Molecular recognition of a phage tail assembly chaperone by a helical minibinder

The site on this phage tail assembly chaperone, from Vallitalea guaymasensis, posed a problem of mixed chemistry. Aromatic and aliphatic side chains lay among charged groups and exposed backbone, so a partner had to cover nonpolar surface while satisfying the polar groups it took away from water. Binding was never measured; all structures and outcomes here were computed.

Target sequence: MENKSILDILLETDINKISELSKTTVEINRLSKVLGEKLILDIRALTSQELEIIEGDNIYEKYIIKAVTIEGKKLTDPILLNKFNIKDPLKIVNKLFNAGEIFNLYKKISSLSGFDEESVKEIKN

Starting binder sequence: SSAERERIFRKAERRFRKLIRYLRRRGASATIIRITRREFRRLVRRYRRRSPRLKLSLLFHMVSFAMAQLRTDAAKLLAAQ

In silico complex, binder last:
């Protein structure tokens, strides 16, 4: 029986599947309780291009506005900004989420983006 | 540049000092403080060694995430105290 090499498998794999961003869903328990219905956030990894433009202060909030959607809508959707009378889109994050939620969302987005040490492991001999 | 890379580590040190103040306010033992300081020194050494070979933006995000993990680890130690 002929075993394919990992290089052969890589070459046969659709590039769109290789480049697909990691994603997951999370619930914000506090807000689910406030709303009376589960608040589920869709969270994706950030691209290298997106990471290149994130700098300075408020990096947690900058991660969140790029990575998080609710039912396909970004948190910075005009409907949400208008509801909360928000001029600076970054402020939507602090209007919706408390400090612990923001911190945990940032960590999840970072992990999805490959920044934890588990994403690349050195093989010991 | 070298100055920009050094700014990343200065920011990390400020975040570390804030973490230590927080741990002390919450009653962290001297052991927890020593462990957290040791882990901070280790991550700074690791990323300073890597810094000349890393793209500046990548270094920034790697150090930022490492500091978030340090905070998480310290909080776990405090909870188990």
């Amino acid at each position: 029986m002929e075993n394919k090499s990992i290089l052969d498998i890589l070459l046969e794999t659709d590039i769109n599947k290789i480049s697909e961003l990691s994603k997951t869903t999370v619930e914000i328990n506090r807000l689910s309780k406030v709303l009376g219905e589960k608040l589920i956030l869709d969270i994706r990894a950030l691209t290298s291009q997106e990471l290149e433009i994130i700098e300075g202060d408020n990096i947690y909030e900058k991660y969140i506005i790029k990575a998080v959607t609710i039912e396909g809508k970004k948190l910075t959707d005009p409907i949400l900004l208008n509801k909360f009378n928000i001029k600076d889109p970054l402020k939507i994050v602090n209007k919706l989420f408390n400090a612990g939620e923001i911190f945990n969302l940032y960590k999840k987005i970072s992990s999805l983006s490959g920044f934890d040490e588990e994403s690349v492991k050195e093989i010991k001999n | 540049s070298s100055a920009e890379r050094e700014r990343i580590f200065r920011k990390a040190e400020r975040r570390f000092r804030k973490l230590i103040r927080y741990l002390r306010r919450r009653g962290a033992s001297a052991t927890i403080i020593r462990i957290t300081r040791r882990e901070f020194r280790r991550l700074v050494r690791r990323y300073r060694r890597r810094s000349p070979r890393l793209k500046l933006s990548l270094l920034f995000h790697m150090v930022s995430f490492a500091m978030a993990q340090l905070r998480t680890d310290a909080a776990k130690l405090l909870a188990a105290q």

The 81-residue binder met the site mainly through its third helix. Each variant was made from the running best and compared with it. Below, the target's residues are labelled as such, and all others belong to the binder.

(1) R7A was predicted to leave the complex essentially unchanged. Neither arginine nor alanine made a steady contact with the target from this position in the first helix, and the starting design remained the running best.

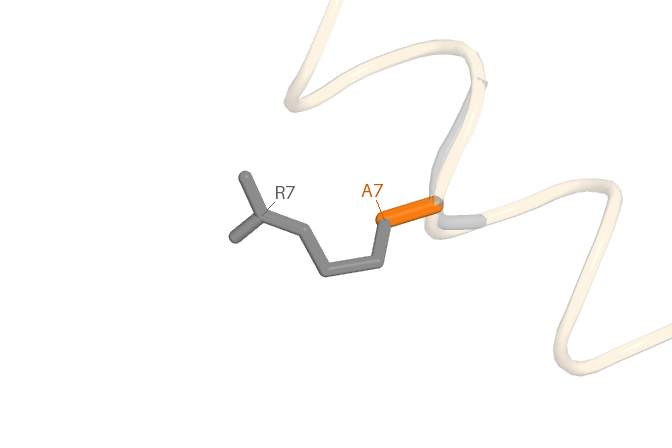
R7A, with no target residue near enough to draw; close-ups show old side chains in gray, new ones in orange and target residues in blue. Only one of the repeated predictions is pictured each time, with dashes for its possible hydrogen bonds; a bond that most other predictions lack is treated as absent in the text.

(2) For K55S+F65Y, predicted binding was on par with the running best. Serine gave up the salt bridge from loop residue K55 to target E52. In the third helix, tyrosine kept phenylalanine's packing against target S110, F115 and D116 and its backbone hydrogen bond to target Y106. The pair was not retained.

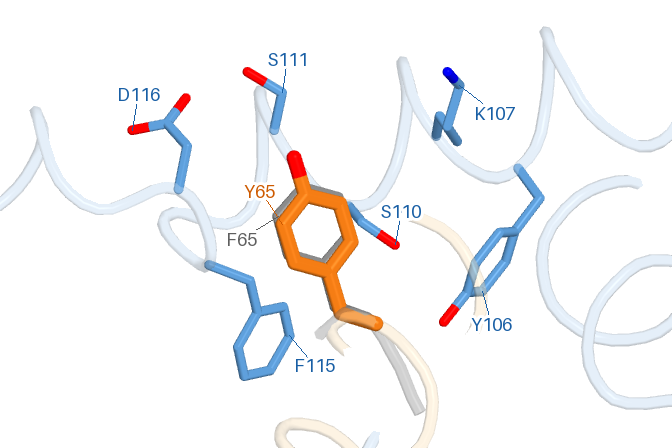
F65Y among target Y106, S110, F115 and D116.

(3) The R26Q+S64F+F65Y variant was expected to associate more readily and became the running best. Where S64 had only grazed the target, phenylalanine lay against target I59, Y60 and Y106. Position 26 made no steady contact, Y65 exchanged its hydrogen bond to target Y106 for packing, and K11 lost its bond to the backbone of target G56. Greater nonpolar burial at 64 was a plausible explanation, although no variant isolated it.

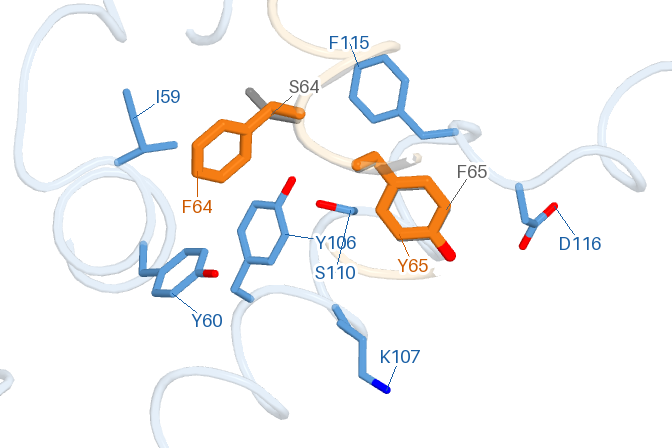
S64F and F65Y beside target I59, Y60, Y106 and F115.

(4) F64L+A68L+Q69S hurt predicted binding severely, leaving no reliable binding geometry. F64 had covered target I59, Y60 and Y106, A68 had rested on target F103 and Y106, and Q69 had only brushed target K107. A branched leucine may have crowded alanine's place, but the three effects could not be separated.

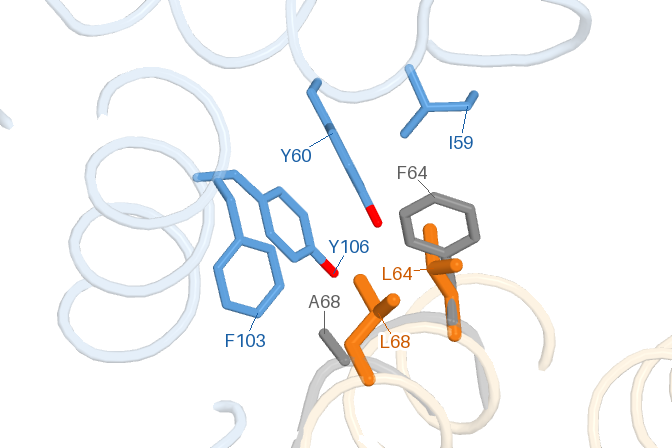
F64L and A68L near target I59, Y60, F103 and Y106.

(5) H61L+A68Y greatly destabilized the modelled complex, and the binder could not be placed with confidence. H61 had hydrogen-bonded to target Y63 and the backbone of target L51 and I54, while packing against all three and target F115. Leucine's side chain could supply no such bonds, and tyrosine added considerable bulk at 68.

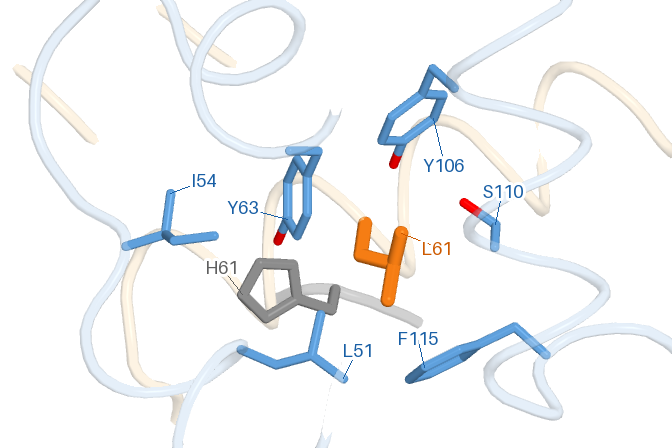
H61L among target L51, I54, Y63 and F115.

(6) With L58D+H61K, predicted binding was far weaker, and no dependable arrangement emerged. Aspartate put a charge where leucine had lain against target F115. Lysine could donate hydrogen bonds, but its flexible, charged chain probably substituted poorly for the compact ring of H61.

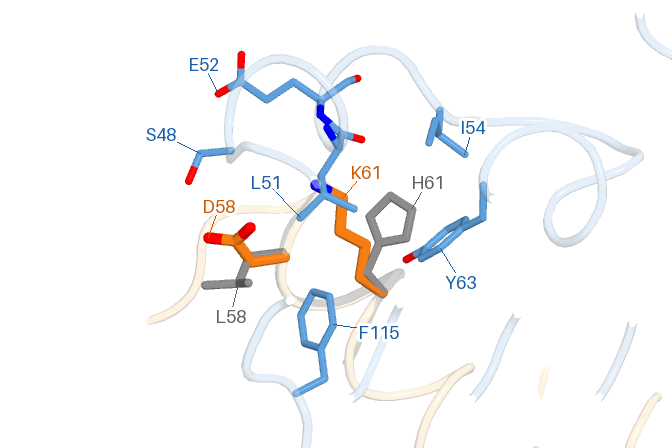
L58D and H61K, overlaid on the earlier pose, near target L51, Y63 and F115.

(7) The F60W+Y65L variant was computed to associate much less readily, with its position on the target uncertain. F60 had packed against target I59, and Y65 against target Y106, S110, F115 and D116. Both replacements were hydrophobic, which suggested that shape mattered: one ring system grew while the other disappeared.

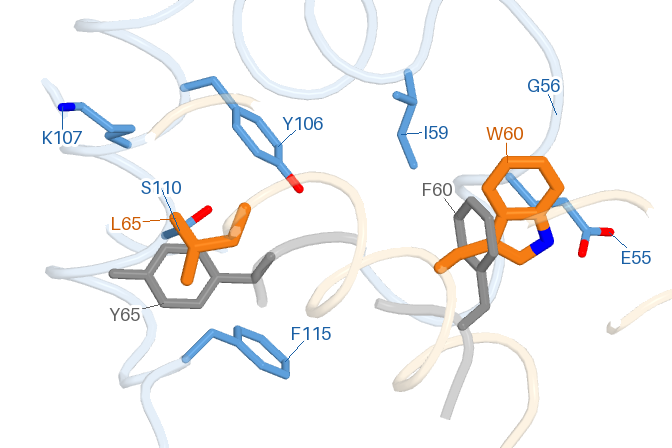
F60W and Y65L near target I59, Y106, S110 and F115.

(8) S57I+M62R+Y65R badly impaired predicted binding and yielded no trustworthy complex. S57 had touched target E52, while M62 and Y65 both lay against target F115. Two arginines around that nonpolar ring may have been costly to strip of water, even with target D116 nearby.

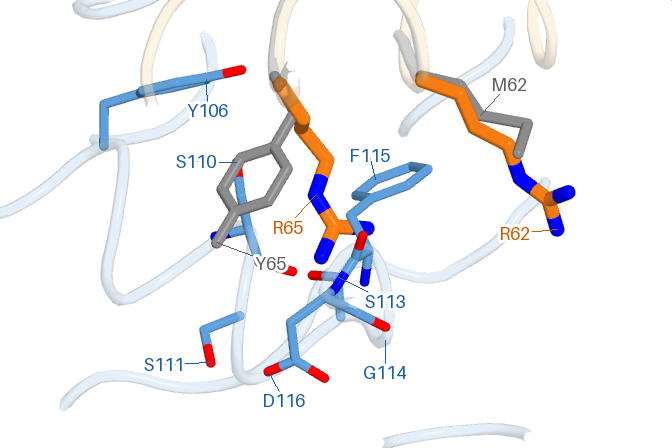
M62R and Y65R, overlaid on the earlier pose, near target S110, F115 and D116.

(9) L58Y destabilized the predicted complex. Tyrosine left leucine's contact with target F115 and hydrogen-bonded to target S48, while R46 in the second helix regained a salt bridge to target E117. These polar gains did not rescue the variant, perhaps because exposed groups already find good partners in water and the larger ring fitted less well.

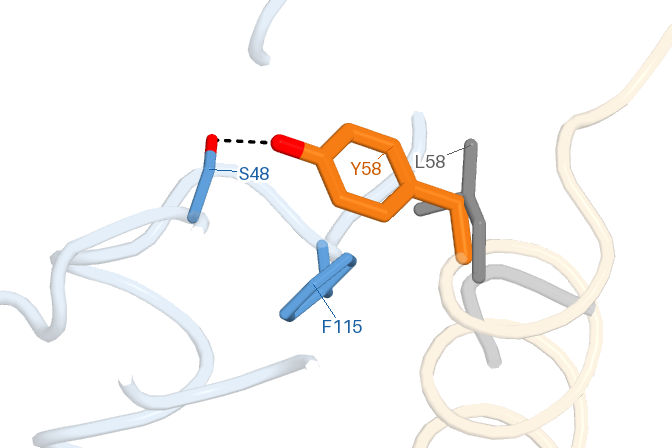
L58Y with target S48 and F115.

(10) For Y65M, modelled binding was weaker than that of the running best. Methionine packed against target K107, S110 and F115 and made a backbone hydrogen bond to target Y106, but lost contact with target D116. The R46 salt bridge appeared again, while H61 lost its bond to target I54. A flat aromatic ring seemed to suit this surface better than a flexible chain.

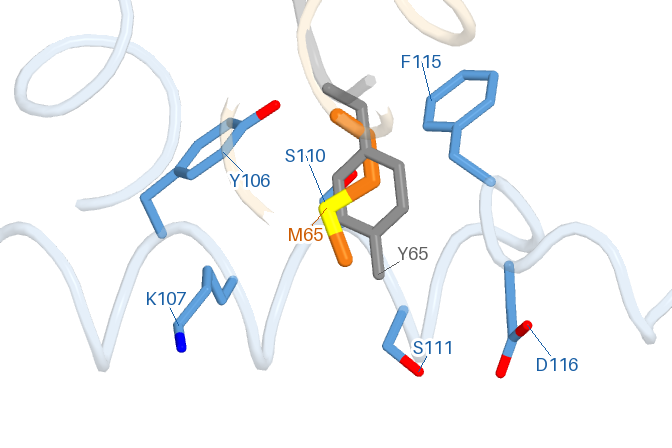
Y65M among target Y106, K107, S110, F115 and D116.

(11) The R46Y+M62W+A68R variant was expected to associate far less readily and had no well-defined placement. R46 had lacked a steady contact in the running best, so suspicion fell on the other two mutations. Tryptophan added bulk beside target F115, and arginine brought length and charge to alanine's place against target F103 and Y106.

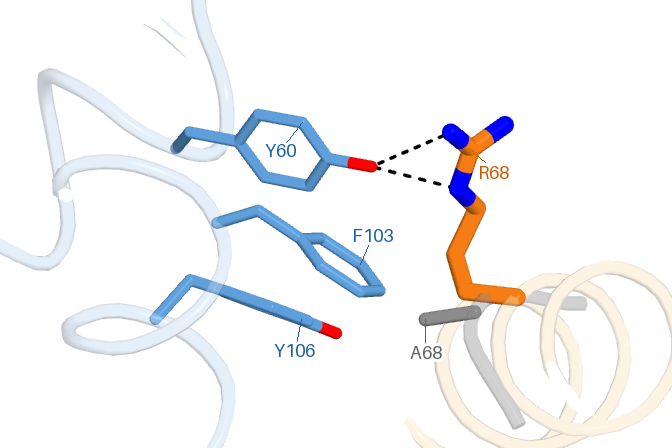
A68R near target Y60, F103 and Y106.

(12) Y65K+T72V was very damaging to predicted binding, and the docking became unreliable. Lysine replaced the ring that had covered target S110 and F115. Valine, although close to threonine in shape, lacked the hydroxyl needed for a side-chain hydrogen bond to target K107.

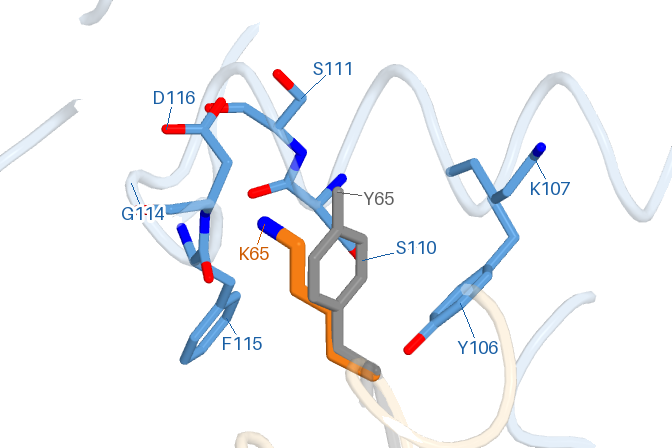
Y65K, overlaid on the earlier pose, near target Y106, S110, F115 and D116.

(13) A68Y+T72V lowered the computed stability of the complex. Tyrosine packed against target F103, Y106 and K107 and hydrogen-bonded to the backbone of target F103. However, V72 lost the bond to target K107, Y65 left target D116, and R71 left target F103. The ring may have gained its contacts by displacing its neighbours. Since this variant still docked, the more drastic losses in variants 5 and 12 probably involved H61L and Y65K.

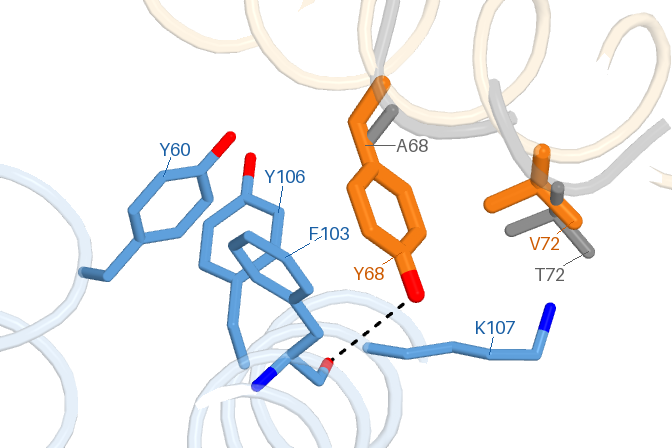
A68Y and T72V beside target Y60, F103, Y106 and K107.

(14) With S57Y+R71Q, predicted binding was stronger, and both mutations entered the running best. Serine had touched only target E52, whereas tyrosine also reached target L51. Glutamine kept arginine's packing on target F103 without the charge. Either could have helped, and the gain came despite losing the K55 salt bridge, the L58 contact with target F115 and the H61 bond to target I54.

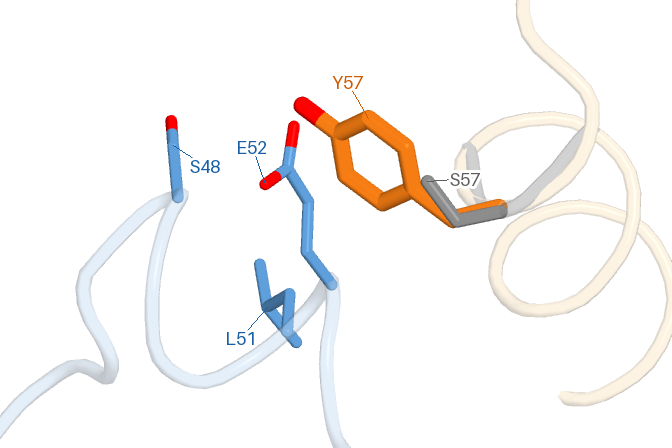
S57Y beside target S48, L51 and E52.

(15) The H61R+A68P variant was modelled as associating far less readily, without a credible bound position. Arginine was probably too long for histidine's niche among target L51, I54, Y63 and F115. Proline, which lacks a backbone NH, may also have distorted the third helix.

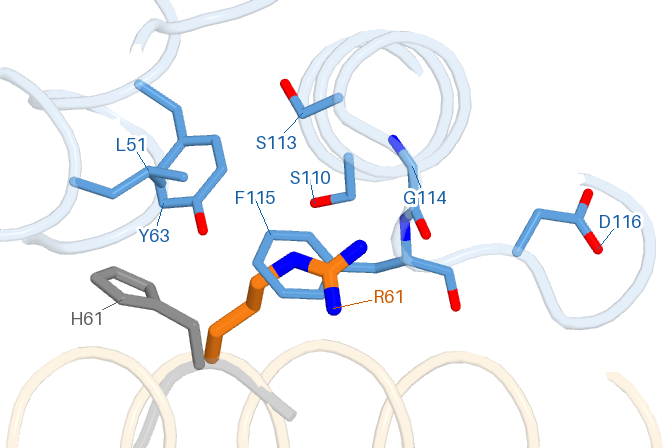
H61R, overlaid on the earlier pose, near target L51, Y63 and F115.

(16) Y57W+A68E+T72K hurt predicted binding greatly. Tryptophan extended the packing at 57 to target S48, and glutamate hydrogen-bonded to target Y60 while packing against target Y60, F103 and Y106. Yet K72 lost the bond to target K107, and Q71 left target F103. A carboxylate confined among aromatic rings and a lysine near another lysine were both plausible penalties.

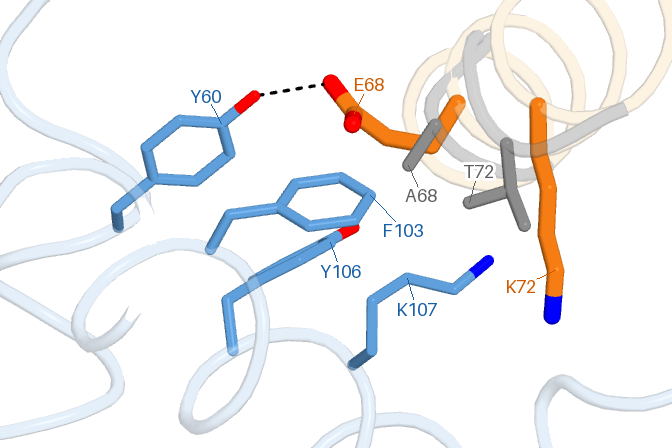
A68E and T72K near target Y60, F103, Y106 and K107.

(17) Y57S+F64M left the modelled complex about as stable as before and was not adopted. Serine lost contact with target L51, and methionine only skimmed target Y106. Meanwhile, K11 and K55 formed salt bridges to target D57 and E52, respectively, and L58 returned to target F115. These contacts may have compensated, so neither ring appeared indispensable.

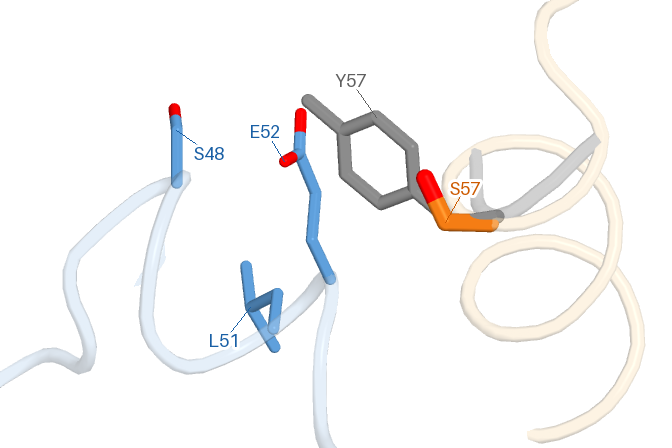
Y57S beside target S48, L51 and E52.

(18) For K11R, predicted binding was stronger than that of the running best, and the mutation was carried forward. Lysine had scarcely reached target G56 from the first helix, whereas arginine hydrogen-bonded to its backbone. With the charge conserved, the gain probably reflected the guanidinium group's longer reach and multiple donors.

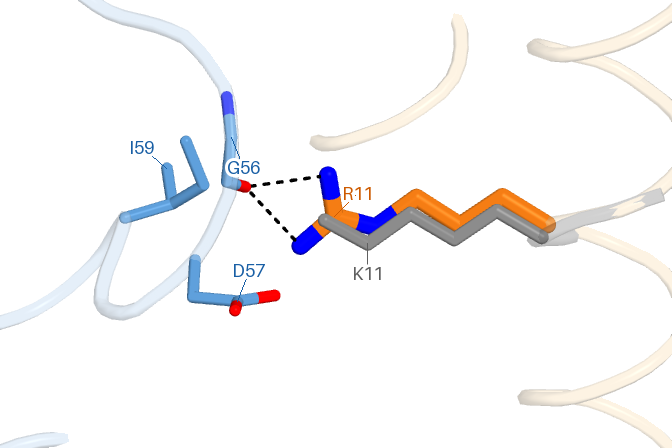
K11R beside target G56, D57 and I59.

(19) The K55R variant was expected to associate about as readily as the running best, which it did not replace. Lysine had made no steady contact, and arginine only brushed target E52. Here the same substitution produced no hydrogen bond or salt bridge.

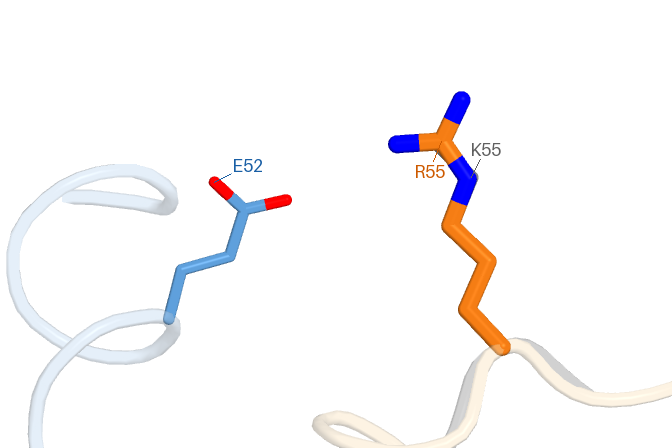
K55R near target E52.

The best design overall was variant 18, carrying K11R+R26Q+S57Y+S64F+F65Y+R71Q. It was predicted to bind far better than the starting design, through a confidently modelled interface.

Final binder sequence: SSAERERIFRRAERRFRKLIRYLRRQGASATIIRITRREFRRLVRRYRRRSPRLKLYLLFHMVFYAMAQLQTDAAKLLAAQ

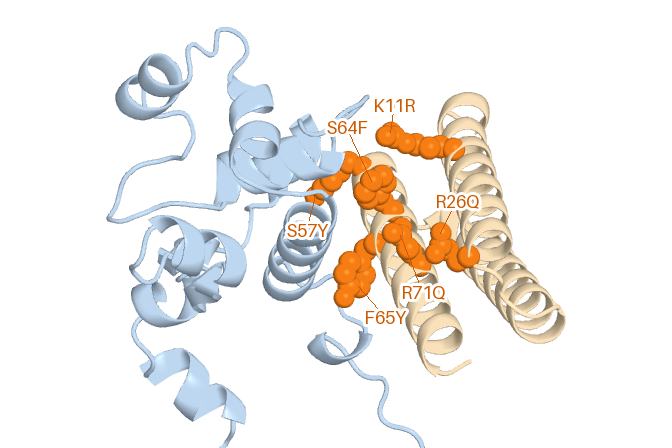
The final complex, with the target pale blue, the binder pale orange and side chains that differ from the start as orange spheres.

The predictions favored a largely nonpolar third helix with a few well-placed polar groups. At its centre was H61, combining packing with hydrogen bonds to target Y63 and the backbone of target L51. Every variant that replaced it fared much worse, although each carried a second mutation. Position 65 favored an aromatic ring against target S110, F115 and D116, while F60 and M62 covered target I59 and F115. Position 68 appeared best kept small against target F103 and Y106, followed by Q71 on target F103 and T72 bonding to target K107. Rings at 57 and 64 accompanied improvements but could be replaced together without a clear loss.

From the first helix, the predictions favored arginine at 11 for the backbone of target G56, alongside R15 bonding to target Y60. Positions 7 and 55 tolerated the changes tried. The choices to avoid were tyrosine at 58 and methionine at 65 and, on the less direct evidence of combined mutations, new charges along the contact face of the third helix and bulk or proline at 68.